# Substitutions in a nanobody against profilin 1

The target was profilin 1 from Clupeocephala.

Target sequence: GAQSTAAEIKAMMSLDRSPLFASGLHLSGNKCTVLRDNLHTEGDNTLDVKMRPTATDTNSYSITIAKSGQTLIIVKGMKDIPGGKINIKASDMMQYLRKSGF

Starting nanobody, numbered sequentially along the chain: EVQLVESGGGVVQPGGSLRLSCAASGFTVSGTDMYWYRQAAGIERELIASIEYRDRTIYVDSVKGRFTISRDNSENTMYLQMNSLRAEDTGLYYCAATLLDDDDFLLYWGQGTLVTVSS

Backbone model:
Amino acid sequence: GAQSTAAEIKAMMSLDRSPLFASGLHLSGNKCTVLRDNLHTEGDNTLDVKMRPTATDTNSYSITIAKSGQTLIIVKGMKDIPGGKINIKASDMMQYLRKSGF
Amino acid sequence: EVQLVESGGGVVQPGGSLRLSCAASGFTVSGTDMYWYRQAAGIERELIASIEYRDRTIYVDSVKGRFTISRDNSENTMYLQMNSLRAEDTGLYYCAATLLDDDDFLLYWGQGTLVTVSS
């Protein structure tokens, strides 16, 4: 499915980042490779991952998770969309929410 | 062309120390997210340490307090100081960097340098 569990969100938000690097990250049960983790880095607040292919979908997908306060924004790109573009989109959405009080 | 070249591996007794180097070309180590990975025989590479673009460092529990990641921007080189080495630290050590290439994040690897901890 496309929905993330509470456990997945908790792992994503954890201040201890070493499990993400050691074991990766799961989103809606799908394994993702962590490419760049700056979720808790002031001035950045993004986490960039690549969703691994599955038995039913052989594509990989770029995903950026962005944080503003306690709010997470998760942007999944369509196939073949470069991760840098997804990061910019997620960052822009996060900044919009931040300016709107979130 | 992006290149990462590891050096400093060798044979060392338990409790000993080694310093690994990762010389970079084609990008600057300053401002780049960089990593050390380790691969024991028959196992997938595992991330053991990272240094973020603002120099925040992250270590897996098995190396915390024993290994230190750092970089020297004037030499364009990242380092891994490995102290209190144990037999389970034996493996190939790779440096890696995540860079933007054609708007995509790509992970670049060095060739690896072998560390053997044996008595």
């Amino acid at each position: 499915g496309a929905q993330s569990t509470a456990a997945e969100i908790k792992a994503m938000m954890s201040l201890d980042r070493s499990p993400l690097f050691a074991s990766g990250l799961h989103l809606s049960g799908n394994k993702c490779t962590v490419l760049r983790d700056n979720l808790h880095t002031e001035g950045d607040n993004t986490l960039d991952v690549k969703m691994r292919p599955t038995a039913t979908d052989t594509n990989s997908y770029s995903i950026t998770i962005a944080k503003s306060g306690q709010t997470l924004i998760i942007v999944k790109g369509m196939k073949d969309i470069p991760g840098g573009k997804i990061n910019i989109k997620a960052s822009d959405m996060m900044q919009y929410l931040r300016k709107s009080g979130f | 062309e992006v290149q990462l070249v590891e050096s400093g591996g060798g044979v060392v007794q338990p409790g000993g120390s080694l310093r690994l180097s990762c010389a970079a070309s084609g990008f600057t180590v300053s401002g780049t997210d960089m990593y050390w990975y380790r691969q024991a025989a028959g196992i997938e590479r595992e991330l053991i340490a990272s240094i973020e673009y603002r120099d925040r460092t992250i270590y897996v529990d098995s190396v915390k307090g024993r290994f230190t990641i750092s970089r020297d921007n004037s030499e364009n080189t990242m380092y891994l100081q490995m102290n209190s080495l144990r037999a389970e630290d034996t493996g190939l050590y790779y440096c890696a960097a995540t860079l933007l290439d054609d708007d995509d994040f790509l992970l670049y690897w060095g060739q690896g340098t072998l560390v053997t901890v044996s008595s």

All structures and binding effects described here were predicted by computation, and none was measured.

Trial 1. Changing F to N at position 105, in CDR3, gave a nanobody that ranked worse than the starting design, which remained the baseline. The ring of F105 had rested against target R36, D48, G83, G84 and N87. The asparagine variant could not be placed reliably on the target, so its contacts were unknown. A small polar amide probably could not fill the space that the ring had occupied between the target's strands and helix.

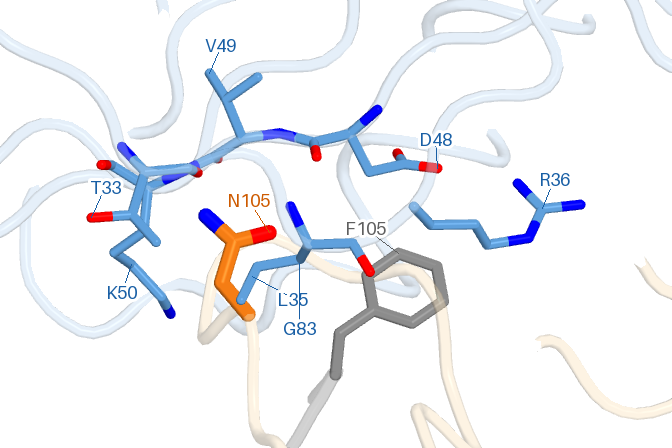
F to N at position 105, overlaid on the baseline pose, with the old side chain gray, the new one orange and target residues including R36, D48 and G83 blue. Each close-up shows one of several predicted models, with close polar atoms joined by dashes; the text goes by what most predictions agree on, which may be fewer bonds.

Trial 2. Two substitutions, D to P at position 33 in CDR1 and L to V at position 106 in CDR3, produced a predicted gain. D33 had formed a salt bridge with target R36 and a hydrogen bond to target N38, whereas proline only grazed target L35 and R36. Neither residue at 106 held a steady contact. In the framework, E44 gained a salt bridge with target R52, V60 met target A22, and K64 hydrogen-bonded to target S18. The nanobody may have settled differently, offsetting the lost bonds, but neither substitution could be credited alone. Both entered the baseline.

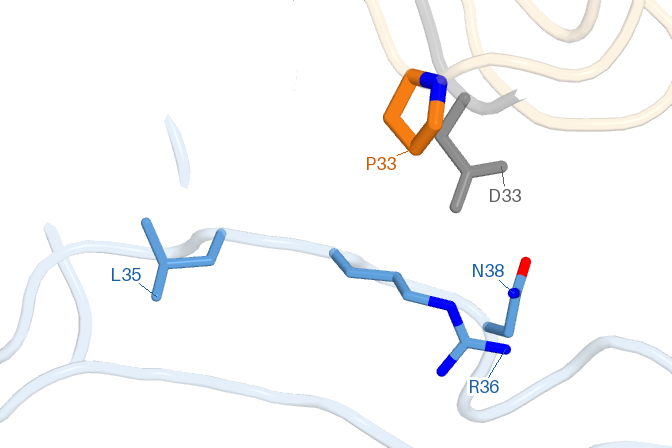
D to P at position 33, beside target L35, R36 and N38.

Trial 3. With R to L at position 56 in CDR2 and T to S at position 98 in CDR3, the design scored far below the baseline. R56 had sat near the similarly charged target R17, while T98 had lain against target L35 and hydrogen-bonded to its backbone. No dependable pose emerged for the variant. Serine keeps threonine's hydroxyl but lacks its methyl group, so lost packing was one possible cause, though the change at 56 could also have been responsible.

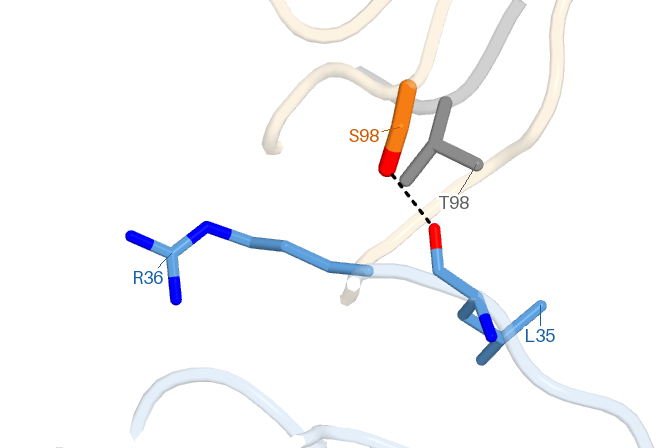
T to S at position 98, near target L35 and R36.

Trial 4. A single substitution, T to D at position 98, brought a large predicted loss. Threonine had offered both a hydrogen bond and a nonpolar surface to target L35, and with aspartate the binding geometry became uncertain. A carboxylate normally cannot donate a hydrogen bond and is costly to shield from water, which may have made it a poor partner for this strand.

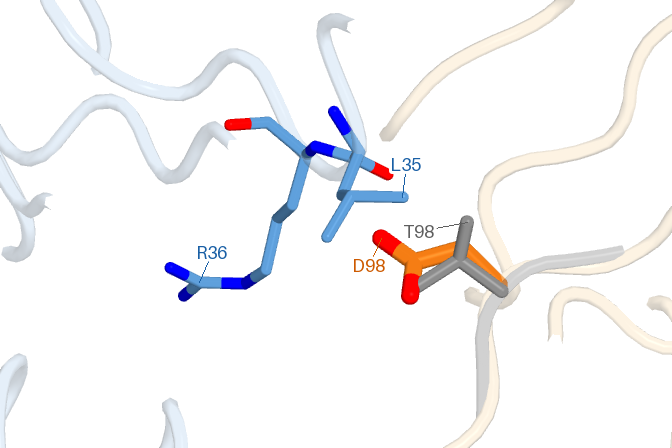
T to D at position 98, overlaid on the baseline pose beside target L35 and R36.

Trial 5. The variant with I to D at position 58, in CDR2, outperformed the baseline in silico and replaced it. Aspartate lay against target R17 and F21, just as isoleucine had. Nearby, binder P33 now pressed on target R36, and binder E52 met target D37 and hydrogen-bonded to its backbone. A negative charge may have suited the neighborhood of target R17, although no salt bridge appeared. The benefit could also have come from the closer fit of the surrounding residues.

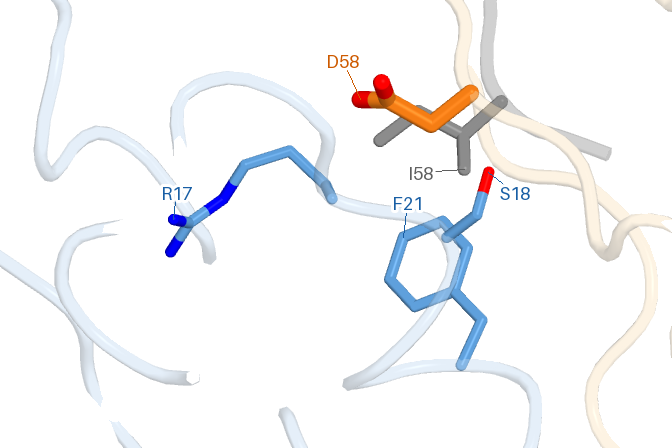
I to D at position 58, with target R17, S18 and F21.

Trial 6. Substituting T to R at position 98 made the design rank far worse. The baseline's threonine had sat directly against target L35, bonded to its backbone, and the arginine variant had no well-defined placement. A long, charged side chain was probably hard to accommodate where a short one already reached the target's main chain.

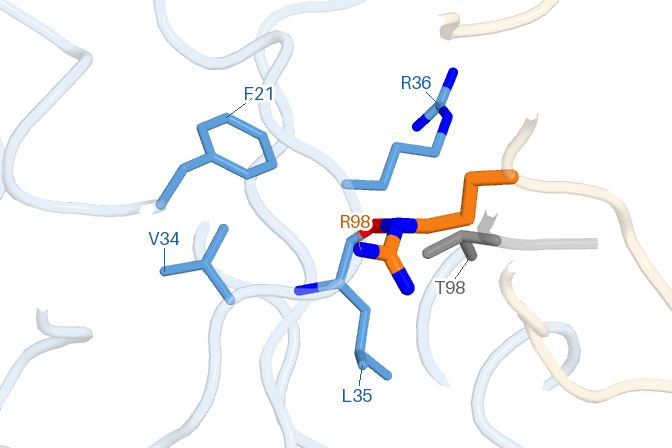
T to R at position 98, with target F21, V34, L35 and R36.

Trial 7. Pairing E to D at position 52 in CDR2 with D to L at position 104 in CDR3 gave what was expected to be a much weaker binder. E52 had reached the backbone of target D37. D104 had made a salt bridge with target K50, touched target P82 and hydrogen-bonded to the backbone of target G83. The variant's model was too uncertain to show what survived. Shortening one acid and removing the other could each have hurt, and this trial did not separate them.

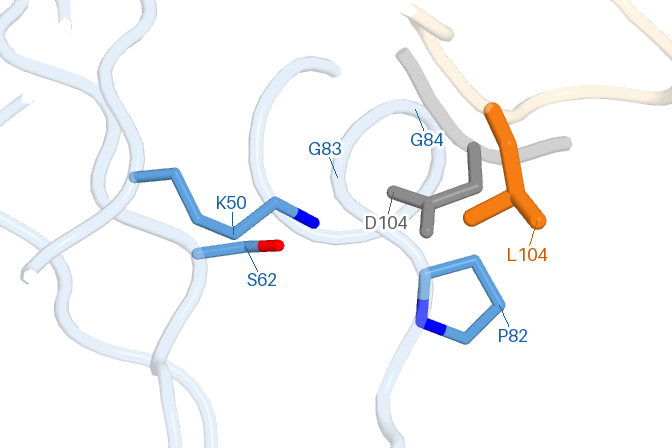
D to L at position 104, overlaid on the baseline pose near target K50, P82 and G83.

Trial 8. On its own, D to Q at position 104 scored far below the baseline. Glutamine preserved the contact with target P82 and the hydrogen bond to the backbone of target G83, and binder R56 even gained a hydrogen bond to target T41. What disappeared was the salt bridge with target K50. Because the other local contacts survived, the comparison suggested that negative charge was the key property at 104.

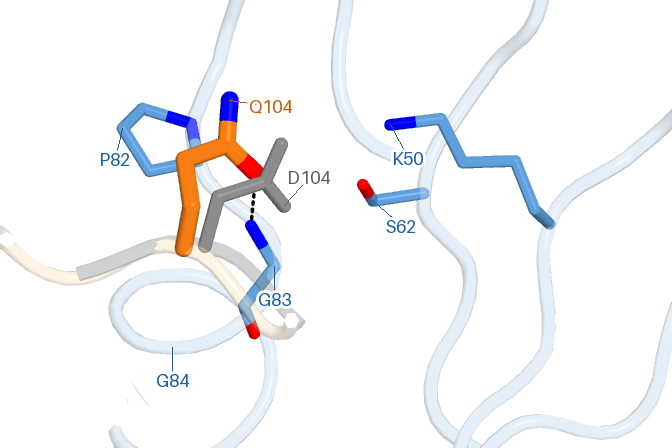
D to Q at position 104, facing target K50, P82 and G83.

Trial 9. Two CDR2 substitutions, R to Y at position 56 and D to L at position 58, together underperformed in silico. In this baseline R56 had hydrogen-bonded to the backbone of target D37, whereas tyrosine merely brushed target L15. Leucine kept aspartate's contacts with target R17 and F21. Binder Y35 gained contact with target F21, but P33 lost its packing on target R36 and E52 let go of target D37. Those lost contacts had arrived with D58, which hinted that the aspartate supported them, although the tyrosine may have shared the blame.

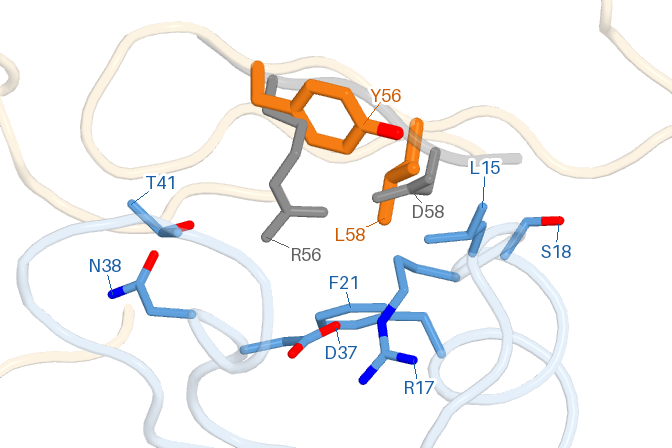
R to Y at position 56 and D to L at position 58, among target L15, R17, F21 and D37.

Trial 10. A predicted loss followed from E to M at position 52 combined with L to R at position 100 in CDR3. Methionine leaned on target F21 in place of glutamate's contacts with target D37, while either residue at 100 only skimmed target G84. Binder Y35 gained packing on target F21 and R56 a salt bridge with target D37, but E44 lost its salt bridge with target R52 and V60 parted from target F21. The new contacts apparently did not repay the old, and the cost could not be assigned to either substitution.

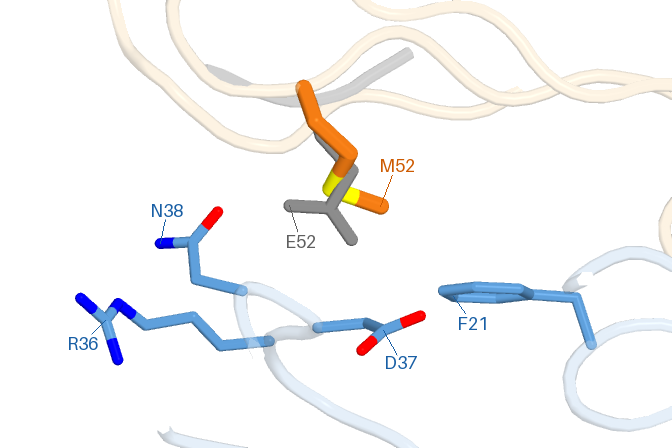
E to M at position 52, with target F21, R36, D37 and N38.

Trial 11. Made alone this time, D to L at position 104 ranked far worse than the baseline. The variant yielded no trustworthy pose, and leucine's side chain could supply neither the charge that had paired with target K50 nor a hydrogen bond to target G83. This agreed with the glutamine result. It also showed that this substitution sufficed for a large predicted loss, leaving the effect of aspartate at 52 in trial 7 unresolved.

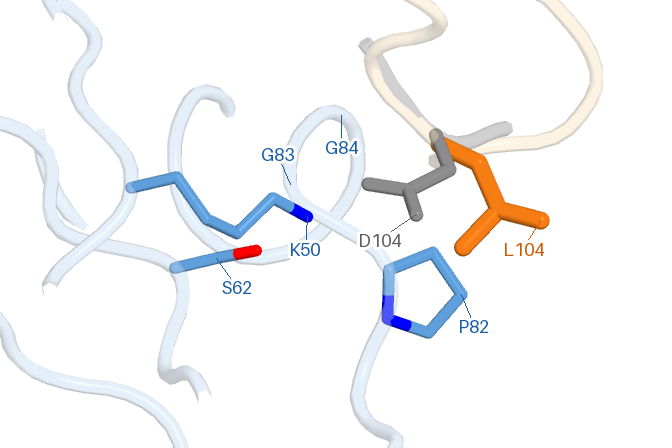
D to L at position 104, overlaid on the baseline pose with target K50, S62, P82 and G83.

Trial 12. The design carrying E to Y at position 52 underperformed by a wide margin in silico. Glutamate had lain along target D37 and bonded to its backbone, but no replacement contacts could be read from the uncertain tyrosine model. A rigid, bulky ring may have been unable to follow the path of the slender, flexible acid.

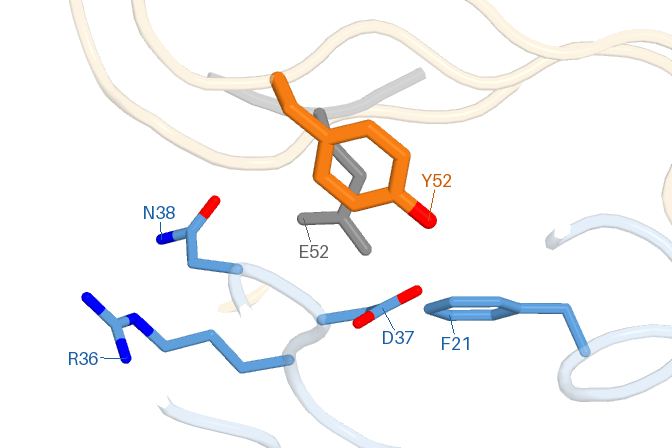
E to Y at position 52, near target F21, R36, D37 and N38.

Trial 13. After T to W at position 98, the nanobody was expected to be a far weaker binder. Threonine's close fit to target L35 gave way to a complex that could not be modelled with confidence. Tryptophan is uncharged, so charge alone seemed unlikely to explain the results at this position. Size and the placement of the hydroxyl probably mattered too.

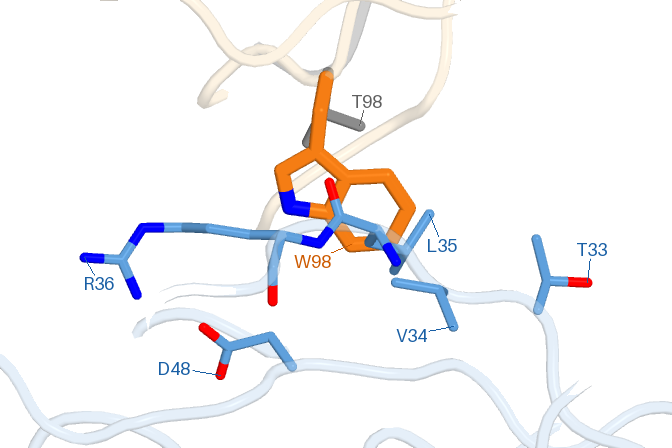
T to W at position 98, overlaid on the baseline pose with target V34, L35, R36 and D48.

Trial 14. In CDR1, Y to Q at position 35 scored below the baseline. Tyrosine had hydrogen-bonded to the backbone of target L35, whereas glutamine made only marginal contact with that residue. The substitution removed the aromatic ring and its hydroxyl together, so this result alone could not tell whether the bulk or the bond was missed.

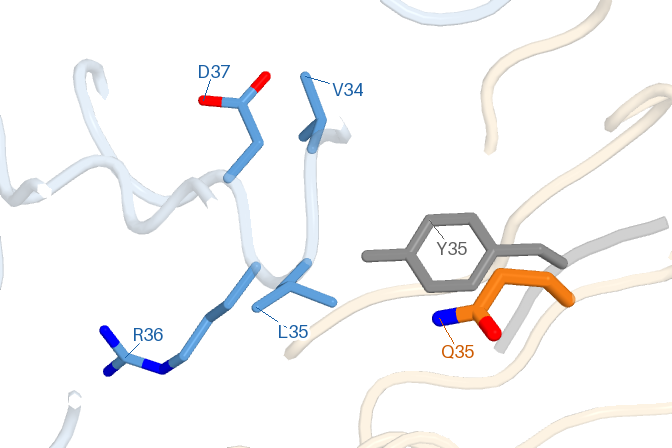
Y to Q at position 35, beside target V34, L35, R36 and D37.

Trial 15. At the same site, Y to F at position 35 scored far above the baseline and was carried forward. Phenylalanine gave up the hydrogen bond to target L35 and packed against that residue instead. Binder L47 also gained a main-chain hydrogen bond with target A22, and E52 came against target R36. Read alongside the glutamine variant, this suggested that the ring was the useful part of tyrosine. A hydroxyl at an interface must shed water, and its bond here may not have repaid that cost.

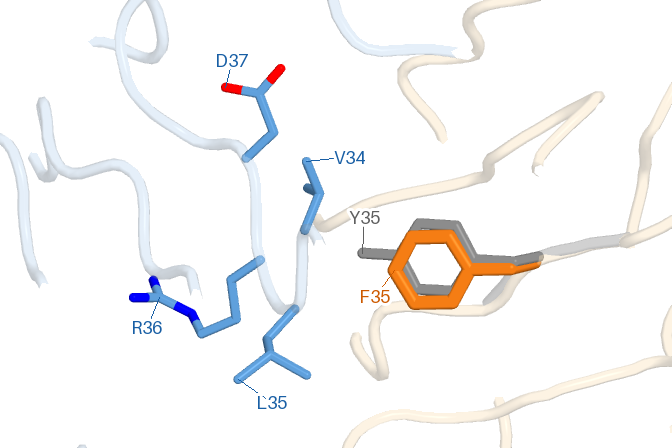
Y to F at position 35, beside target V34, L35, R36 and D37.

Trial 16. A charge reversal, E to R at position 52, ranked far worse than the new baseline. Arginine still touched target D37 and bonded to its backbone, but no longer rested on target R36. Binder Y53 and R56 gained contacts with target T41, and D61 moved away from the similarly charged target D16, yet L47 lost its main-chain bond with target A22. A positive side chain may have been unwelcome near target R36, or its extra length may have shifted the interface.

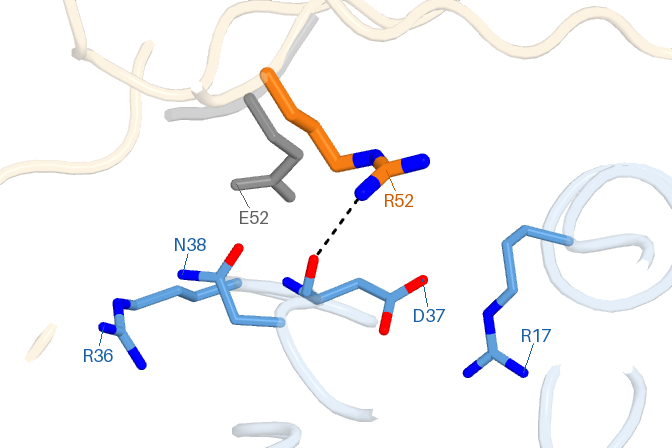
E to R at position 52, with target R17, R36, D37 and N38.

Trial 17. Neighboring CDR3 substitutions, D to F at position 102 and D to Y at position 103, led to a large predicted loss. Position 102 stayed at the fringe of target P82. Y103 kept aspartate's contact with target P82 and its main-chain bond with target G84, and added contact with target K85. Farther away, the bond between binder L47 and target A22 disappeared. The local contacts did not explain so large a drop, and neither substitution was tested alone.

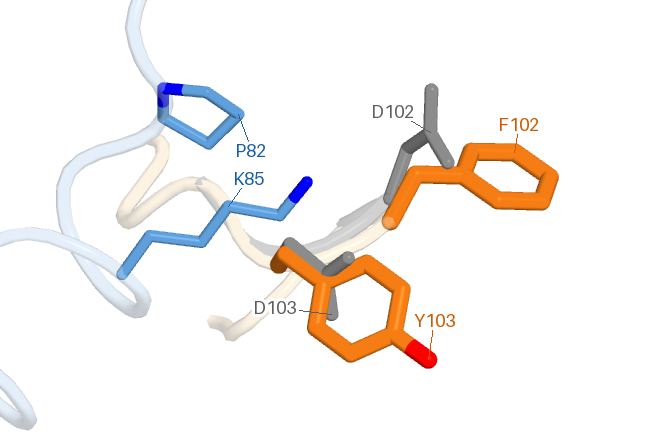
D to F at position 102 and D to Y at position 103, near target P82 and K85.

Trial 18. With E to K at position 52, the design heavily underperformed the baseline in silico. Glutamate had engaged target R36 and D37, while the lysine variant found no reliable orientation. As with arginine, positive charge may have been unfavorable here. Neutral tyrosine had also fared poorly, however, so the preference was probably for glutamate's combination of charge and shape.

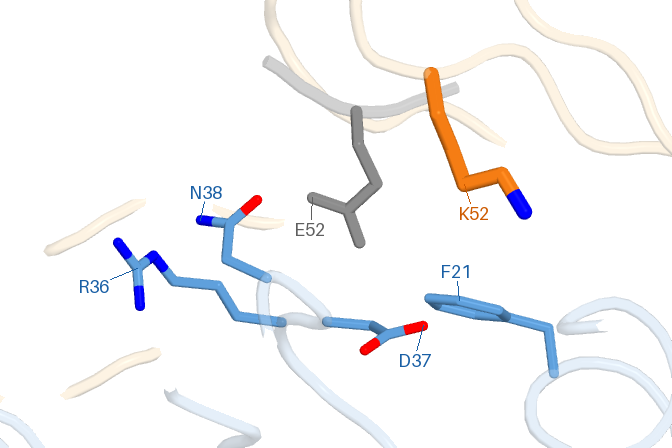
E to K at position 52, alongside target F21, R36, D37 and N38.

Trial 19. The substitution T to F at position 98 ranked far worse, leaving the baseline unchanged. Threonine had both touched target L35 and bonded to its backbone, and the variant's contacts could not be established. Phenylalanine had suited binder position 35 against that same leucine, but here it presumably lacked room as well as a hydroxyl.

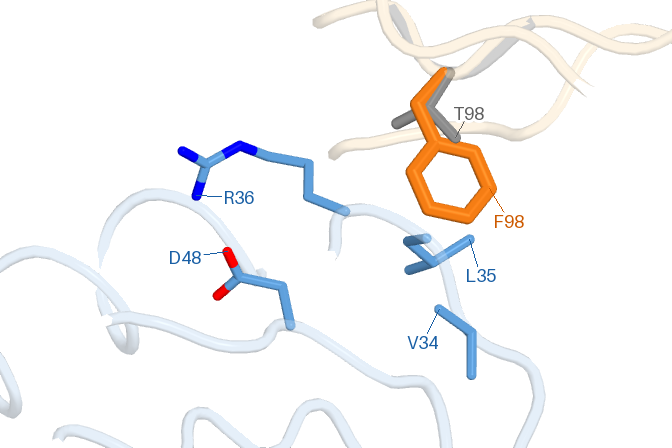
T to F at position 98, overlaid on the baseline pose near target V34, L35, R36 and D48.

The best design was the one from trial 15, which ranked far better than the start and had a confidently predicted interface. It carried D to P at position 33, Y to F at position 35, I to D at position 58 and L to V at position 106.

Final sequence: EVQLVESGGGVVQPGGSLRLSCAASGFTVSGTPMFWYRQAAGIERELIASIEYRDRTDYVDSVKGRFTISRDNSENTMYLQMNSLRAEDTGLYYCAATLLDDDDFVLYWGQGTLVTVSS

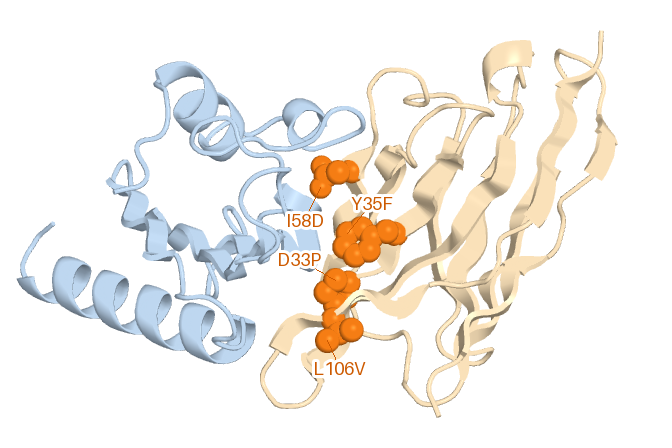
The whole final complex, with the target pale blue, the binder pale orange and the side chains that differ from the start as orange spheres.

Against this profilin, the predictions favored a close fit to the target strand running from L35 to D37. The preferred binder residues were an aromatic ring without a hydroxyl at 35, a compact threonine bonding to the backbone at 98, and a glutamate at 52 reaching target R36 and D37. In CDR3 they also favored a negative charge at 104, paired with target K50, and phenylalanine at 105, lying between that strand and the target helix that begins at G83.

Around this core, aspartate was preferred to isoleucine at 58, beside target R17 and F21, while P33 and V106 were supported only as a pair. The framework also took part in the model, with L47 and V60 against target F21 and A22, E44 paired with target K31 and R52, and K64 with target D16, although these positions were never varied.

The predictions argued against bulky or charged residues at 98, basic residues or tyrosine at 52, neutral residues at 104, amides in place of the rings at 35 and 105, and joint replacement of the acids at 102 and 103 with aromatics. They did not reward every polar bond: removing the charge at 104 brought a large predicted loss, whereas trading a hydrogen bond for nonpolar packing at 35 brought a large predicted gain.